# A nanobody against an Orf172 domain-containing protein

The binder covered a loop-rich surface on the bacteriophage T5 Orf172 DNA-binding domain-containing protein from Paramuricea clavata, whose sequence here may represent a single domain. All structures were computed, and every statement about binding came from a predicted interface score rather than an experiment.

Target: MQASPFQLCAAGSAFGPGCVYVMSYTHYRTNYYKIGCTSRDPNLRLKEIQRSEGNPAIMLVGFVNANEMNGAETAAQQAVIANGLVKDPARGGATDWFIGSLTPQQVLDVVRRAVYNYNRR

Starting nanobody (VHH, 119 residues): QVQLQESGGGLVQAGGSLRLSCAASGTISSNYNSGWYRQAPGKQREWVAGIDSGGFALYADFVKGRFTISRDNAKNTVFLQMNSLKPEDTAVYYCNRVYSVGNRLYNPWGKGTQVTVSS

Modelled complex:
């Protein structure tokens, strides 16, 4: 049974349940991806990020529930780096914004598989 | 992929200024993002400043308005103006870029330039 696209992440602590999300936008034919985690509704997080970035074109590609969201986020970020994404040098070394030539769906697939594997550890 | 070379480093007294340059070999479009990083002996490399293809600049908190990143697209060069230098700014400074050609992503790095700030 496929989960509804409107199913919200469960609330939790920083080390508890939540989700890992993928957000994206395109600028001059280059795809940008934010891979992060939240214990709240990722659509609310999207609105915060659009405002803080001053970029309403940022969209939520998808998300995946995580039993422990901070570790899952790390696993997802490592997986996209292994698949050729690089951290955006214009945003700094602590950024969770990446550049890559994968499509948004390909990035989401990488993230979902990494979080699925992380959840079963 | 293009090669990057930093220049403009050297020895300067505290409170002084240096301007670093990051020149690219070959012809590339202005459609790239670029960053300056530094690494002091025994420390991990850290981001200093970045500039996107549209010229929007961001800085690490420790910069505190002392450094300015800029780009001259006609010269294929990115600059780091460093003012009010402190001994703790002593490091090797590196630049990088990220850009695409077709479906391939490139992330070249320069070989670095030494900045030494004496007290």
């Amino acid at each position: 049974m496929q989960a509804s696209p409107f199913q919200l992440c469960a609330a939790g602590s920083a080390f508890g349940p939540g989700c890992v999300y993928v957000m994206s936008y395109t600028h001059y034919r280059t795809n940008y991806y934010k891979i992060g985690c939240t214990s709240r509704d990722p659509n609310l997080r999207l609105k915060e990020i659009q405002r803080s970035e001053g970029n309403p074109a940022i969209m939520l590609v998808g998300f995946v529930n995580a039993n422990e969201m901070n570790g899952a986020e790390t696993a997802a970020q490592q997986a996209v780096i292994a698949n050729g994404l690089v951290k955006d040098p214009a945003r700094g070394g602590a950024t969770d914004w990446f550049i890559g030539s994968l499509t948004p769906q390909q990035v989401l697939d990488v993230v979902r598989r990494a979080v699925y594997n992380y959840n079963r550890r | 992929q293009v090669q990057l070379q930093e220049s403009g480093g050297g020895l300067v007294q505290a409170g002084g200024s240096l301007r670093l340059s990051c020149a690219a070999s070959g012809t590339i479009s202005s459609n790239y993002n670029s960053g300056w990083y530094r690494q002091a002996p025994g420390k991990q490399r850290e981001w200093v400043a970045g500039i996107d293809s549209g010229g929007f600049a961001l800085y690490a908190d420790f910069v505190k308005g002392r450094f300015t990143i800029s780009r001259d697209n006609a010269k294929n060069t990115v600059f780091l103006q460093m003012n009010s230098l402190k001994p703790e700014d002593t490091a090797v400074y590196y630049c990088n870029r990220v850009y695409s050609v077709g479906n391939r992503l490139y992330n070249p790095w320069g070989k670095g330039t030494q900045v030494t700030v004496s007290s």

Numbering is sequential along each chain and follows no antibody scheme. The site comprised the target's V86–G93 loop, I99–S101, and the stretch from H27 to Y32, with helical E53 nearby. Initially, binder N33 hydrogen-bonded to target D88, framework Y37 and W47 met target P89, and CDR3 rested against target V86 and I99.

All substitutions were in the binder. Each variant was built from and compared with the parent sequence, meaning the best design at that point.

## The flanks of the V86–G93 loop

The variant with L58→R in CDR2 and N107→D in CDR3 ranked better and became the parent sequence. Binder R58 lay against target R91 as leucine had, although this brought like charges together, and D107 kept the contact with target V86. These contacts did not explain the gain, and neither substitution could be credited alone.

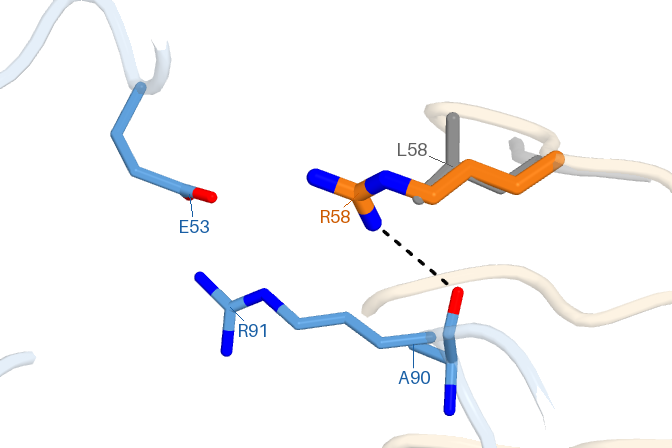
L58→R near target E53, A90 and R91, with the old side chain gray, the new one orange and the target's residues blue. Only one of the repeated predictions is pictured each time, with dashes for its possible hydrogen bonds; some don't hold up in repeat predictions, and the text doesn't count them.

N31→I with N33→Q, both in CDR1, was predicted to impair binding severely. No reliable pose emerged. Binder N31 had lacked a stable contact, whereas N33 had hydrogen-bonded to target Y32 and D88 while lying against P89 and A90. Glutamine's extra methylene may have pushed the amide out of position.

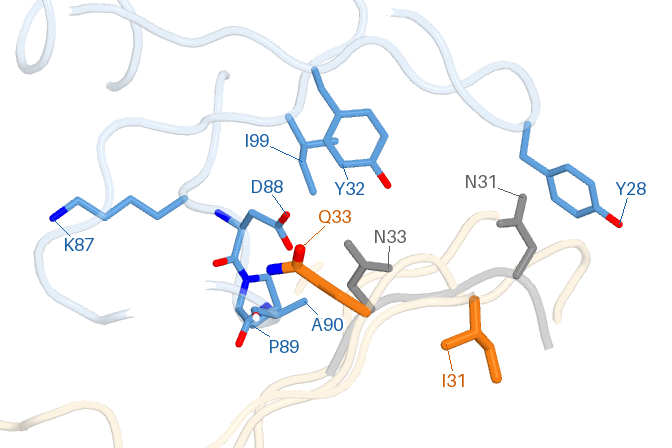
N33→Q and N31→I laid onto the parent's pose, near target Y32, D88, P89 and A90.

Combining D52→S with N103→G left the ranking essentially unchanged, so the parent sequence stayed. Binder position 52 only grazed target A90 with either side chain, and position 103 made no lasting contact. Neither appeared to contribute much in this background.

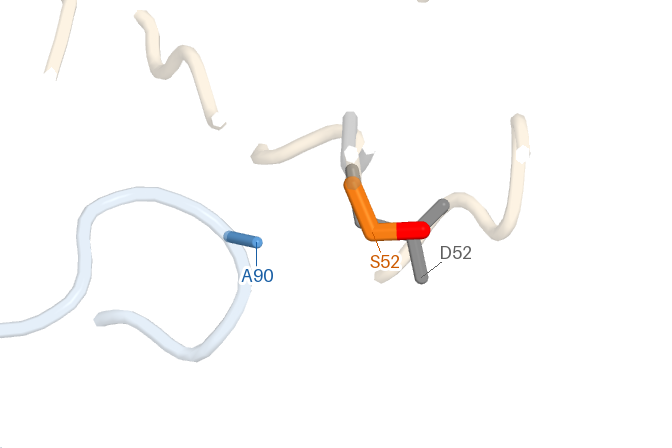
D52→S beside target A90.

## CDR3 and the surface around V86 and I99

With N103→A and L105→E, the modelled interface deteriorated. Binder L105 had covered target V86 and I99, but glutamate found no steady partner, and position 103 remained unengaged. Binder Y37 also lost target P89, and D107 lost V86, although binder S100 gained a hydrogen bond and packing with target T30. A carboxylate, which is costly to remove from water, probably suited this nonpolar patch poorly.

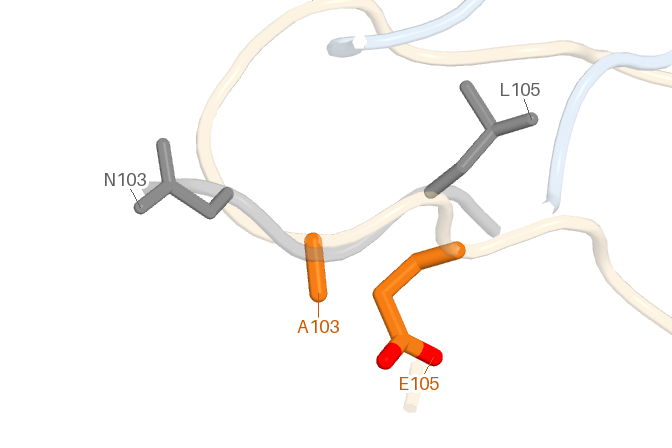
L105→E and N103→A, with the old binder laid onto the new pose and no target residue close enough to be drawn.

L105→Y together with D107→S was superior by the score, and both were carried forward. Tyrosine kept leucine's contacts with target V86 and I99 and extended to G100 and S101, while S107 still touched V86. The backbone of binder N103 gained a hydrogen bond to target S101, though binder V98 lost I99. The broader coverage of the aromatic ring was a plausible cause, but removal of the charge at 107 may also have helped.

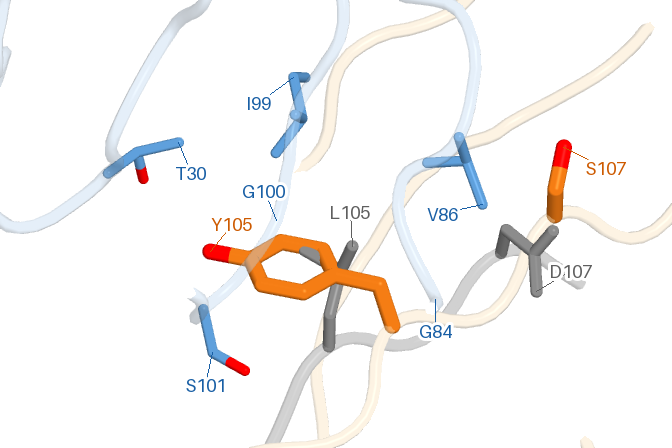
L105→Y and D107→S near target V86, I99, G100 and S101.

A variant carrying G35→E, I51→M, V98→I and S107→L ranked far worse. The model could not place it with confidence. In the parent sequence, binder G35 and I51 had brushed target P89 and A90, respectively, while V98 met V86 and P89, and S107 met V86. Added bulk around the loop, particularly a charged side chain in place of glycine, may have prevented a close approach.

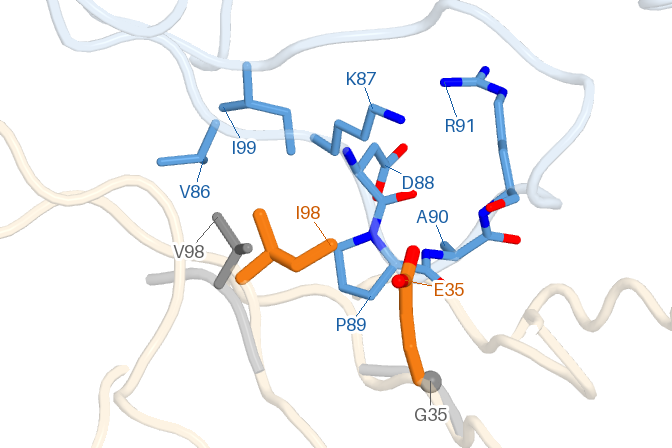
V98→I and G35→E laid onto the parent's pose, near target V86, P89 and I99.

## CDR1 and CDR2 around D88–A90

The set N31→I, Y32→V, N33→S and S53→Y was predicted to improve binding and gave the new parent sequence. Binder S33 kept the hydrogen bond to target D88 and the contact with P89, giving up the bond to target Y32 but forming one to the A90 backbone. Two previously unengaged binder positions joined the interface, V32 against target I99 and Y53 against target Y28, while I31 stayed unengaged. Binder W47, V98 and Y105 also picked up target G93, I99 and T30, respectively.

A short hydroxyl side chain may have let the loop sit closer, with new hydrophobic contacts around it, though no substitution was isolated. The presence of I31 here suggested that glutamine at 33 had been the greater problem in the earlier CDR1 variant.

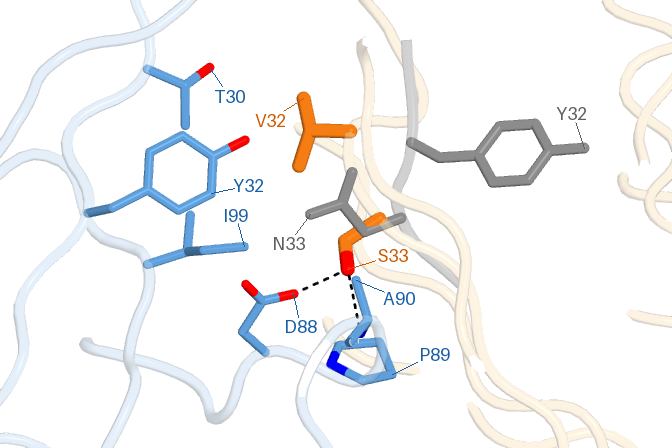
N33→S and Y32→V near target D88, P89, A90 and I99.

S34→N paired with G50→N was expected to reduce affinity sharply. Both original binder residues were small and had lightly touched target P89 and A90. The variant yielded no dependable pose, possibly because there was no room for larger amide side chains beside the loop.

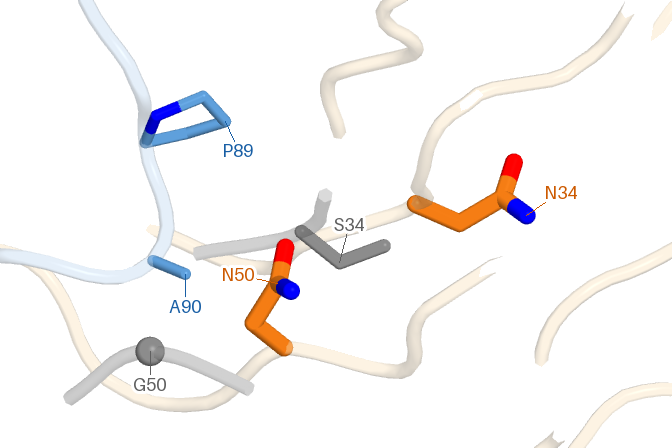
G50→N and S34→N beside target P89 and A90.

The combination of S33→Y, S34→W, I51→R and D52→M was markedly inferior by the score. Its placement was uncertain. It replaced the serine that bonded to target D88 and A90, and it enlarged three binder neighbours that had skimmed A90. Crowding was a likely explanation, but the responsible position could not be identified.

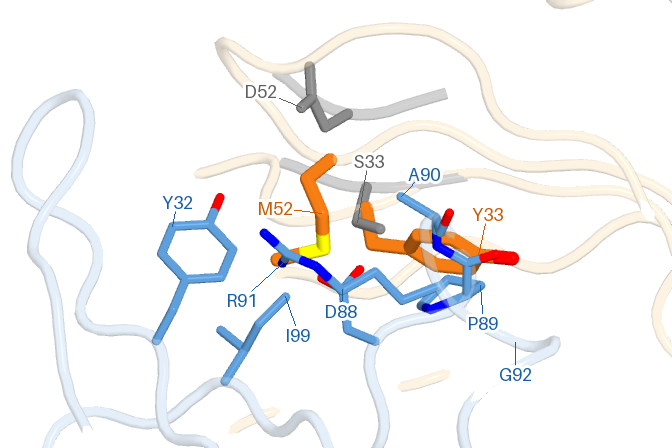
S33→Y and D52→M laid onto the parent's pose, near target D88, P89 and A90.

## Contacts with Y28, T30 and I99–S101

For S33→G, D52→S, Y53→N and Y105→R, the modelled interface deteriorated greatly. No convincing complex was obtained. The variant lacked the hydroxyl at binder position 33 and both rings that had covered target Y28, T30 and I99–S101. Since D52→S had been tolerated in an earlier background, those losses were the likelier causes.

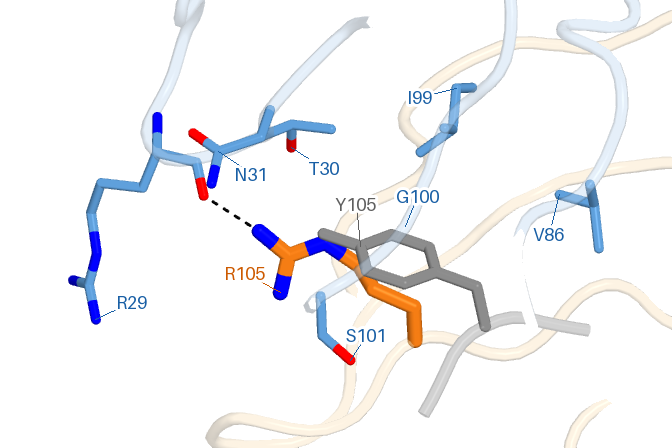
Y105→R near target T30, I99, G100 and S101.

G35→Y, I51→V, N103→A and Y105→S together ranked much worse. The binding orientation was unresolved. Tyrosine at 35 may have crowded target P89, and serine at 105 was presumably too small to span the surface from target T30 to S101. Binder I51 had been marginal at the interface, and N103 had bonded through its backbone, which alanine retains.

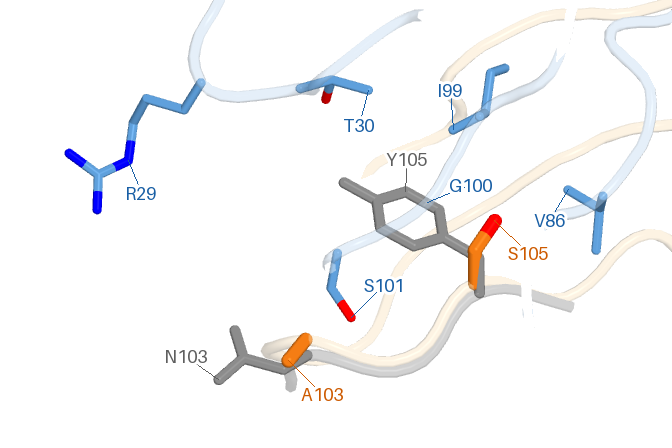
Y105→S and N103→A laid onto the parent's pose, near target T30, I99 and S101.

G54→R with Y105→Q was inferior by the score. Binder Q105 touched target G100 and hydrogen-bonded to the S101 backbone, but lost tyrosine's contacts with T30 and I99. Binder G54 had grazed target H27, whereas arginine sat near the like charge of target R91. Binder Y53 also moved from target Y28 to H27 and Y32. Reduced nonpolar coverage, charge repulsion or both could have accounted for the decline.

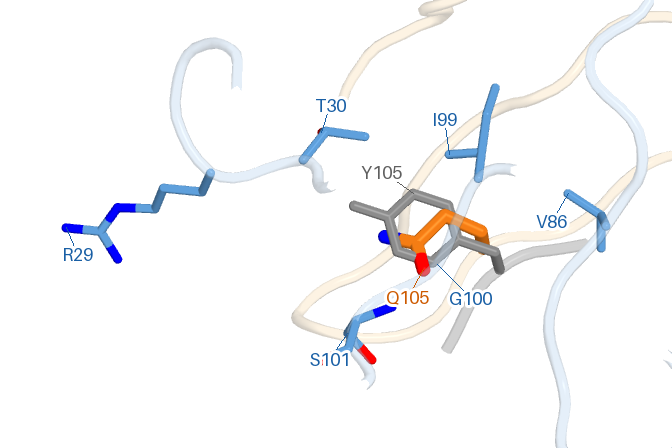
Y105→Q near target T30, I99, G100 and S101.

Two reversions, V32→Y and Y53→S, combined with V98→Q and Y105→G, were predicted to impair binding substantially. Binder Y32 only brushed target T30, where valine had met I99. Binder S53 exchanged the contact with target Y28 for hydrogen bonds to the H27 backbone and target Y32. Q98 kept valine's partners, target V86, P89 and I99, but placed a polar amide among them.

Binder G105 made only a backbone hydrogen bond to target G84. The bond to target S101 passed from binder N103 to G102, and W47 lost target G93. The new hydrogen bonds apparently did not compensate for the lost hydrophobic packing.

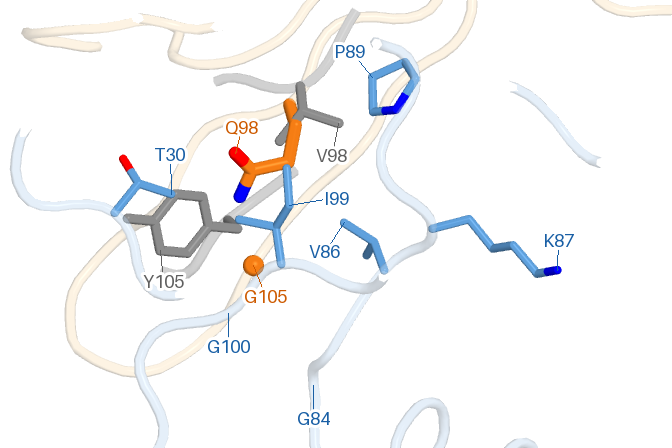
Y105→G and V98→Q near target G84, V86, P89 and I99.

## Charge and size around D88–R91

The variant bearing S33→E, Y53→M, R58→K and N103→D ranked far below the parent sequence. It had no well-defined pose. Glutamate at 33 would have faced the negative charge of target D88, and methionine removed the ring that met target Y28. In the parent's model, binder R58 now formed a salt bridge with target E53, which the shorter lysine might not have reproduced.

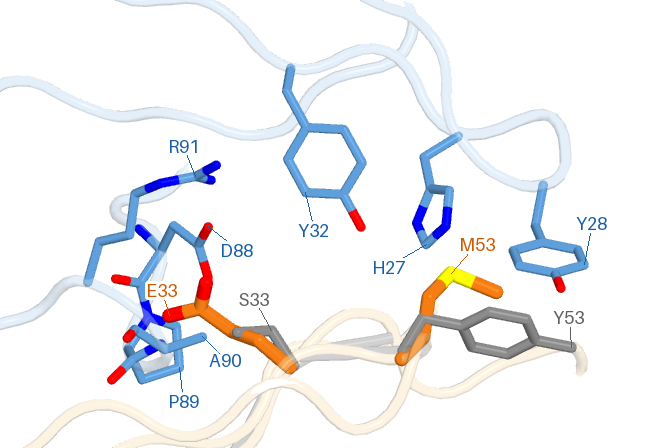
S33→E and Y53→M laid onto the parent's pose, near target Y28, D88 and A90.

D52→F plus V98→W was expected to reduce affinity greatly. The model did not settle on a binding mode. Binder V98 had nestled among target V86, P89 and I99, where an indole ring was probably too large. Phenylalanine at 52 may also have crowded target A90.

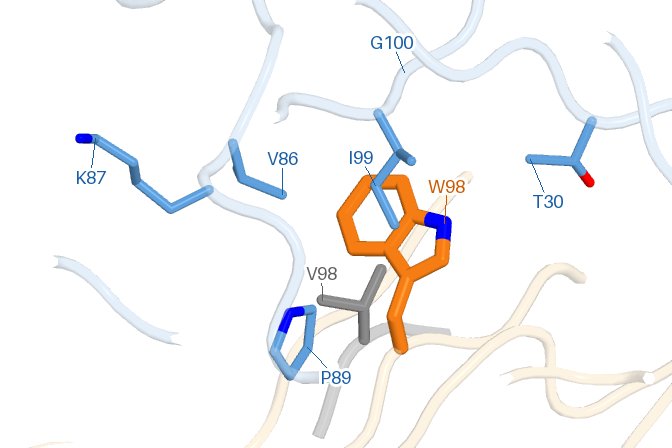
V98→W near target V86, P89 and I99.

When S34→N, G35→L, R58→H and N96→R were combined, the result was much inferior by the score. No trustworthy pose was found. Binder S34, G35 and N96 had all bordered target P89, so enlarging them may have filled the space the proline occupied. Histidine, shorter than arginine and mostly uncharged, was also unlikely to maintain the salt bridge to target E53.

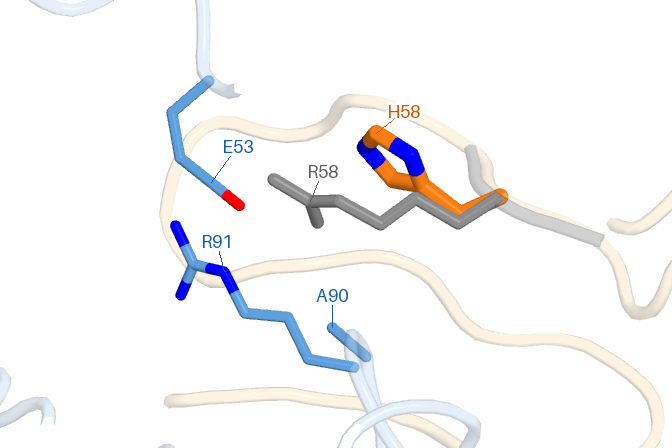
R58→H laid onto the parent's pose, near target E53, A90 and R91.

S33→L, G35→V, G54→N and Y105→F together ranked far worse. The complex could not be modelled reliably. Leucine could not supply the side-chain hydrogen bonding of binder S33, valine added bulk beside target P89, and asparagine replaced a glycine near target H27. Phenylalanine preserved the ring at 105, so this result did not establish a need for tyrosine's hydroxyl.

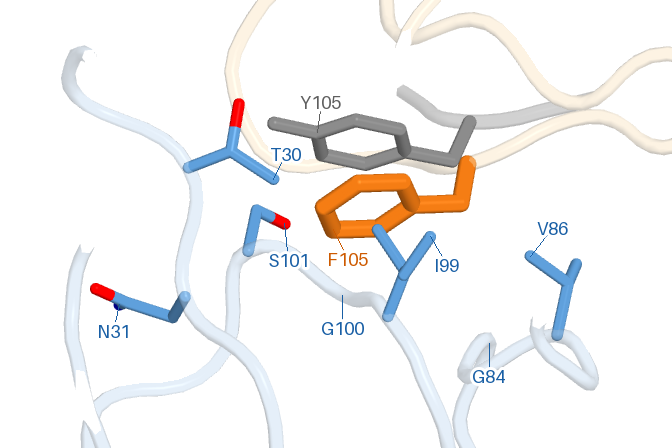
Y105→F laid onto the parent's pose, near target T30, I99, G100 and S101.

## The resulting interface

The best design carried N31→I, Y32→V, N33→S, S53→Y, L58→R, L105→Y and N107→S. It ranked far better than the starting nanobody, and its interface was predicted with confidence.

Final nanobody: QVQLQESGGGLVQAGGSLRLSCAASGTISSIVSSGWYRQAPGKQREWVAGIDYGGFARYADFVKGRFTISRDNAKNTVFLQMNSLKPEDTAVYYCNRVYSVGNRYYSPWGKGTQVTVSS

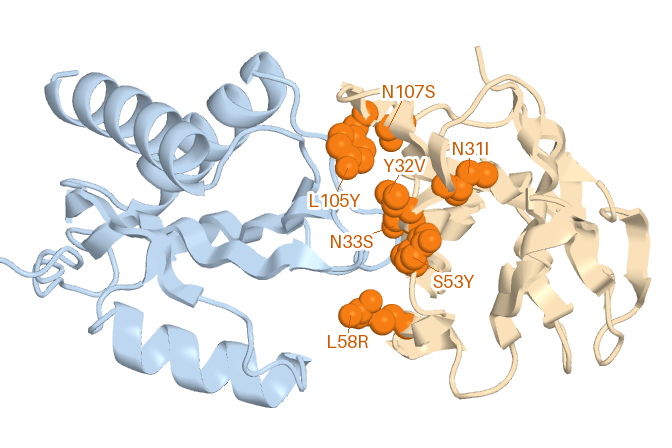
The final complex, with the target pale blue, the binder pale orange and the side chains that differ from the start as orange spheres.

The predictions favored a close fit around target D88–A90. Binder position 33 was best served by a short polar side chain, with serine bonding to D88 and the A90 backbone. Binder Y37, W47, N96 and a compact hydrophobic V98 surrounded target P89, and W47 continued along R91–G93.

Around this core, the predictions favored hydrophobic and aromatic coverage: binder V32 on target I99, Y53 on Y28, and Y105 across T30 and I99–S101. Serine at 107 touched target V86, the N103 backbone bonded to S101, and arginine at 58 reached E53 despite the neighbouring R91.

The predictions argued against enlarging binder positions 34, 35, 50 and 98, placing a bulky or acidic residue at 33, or giving 105 a small, charged or polar non-aromatic side chain. Because every variant combined substitutions, these preferences remained inferences about the modelled complex.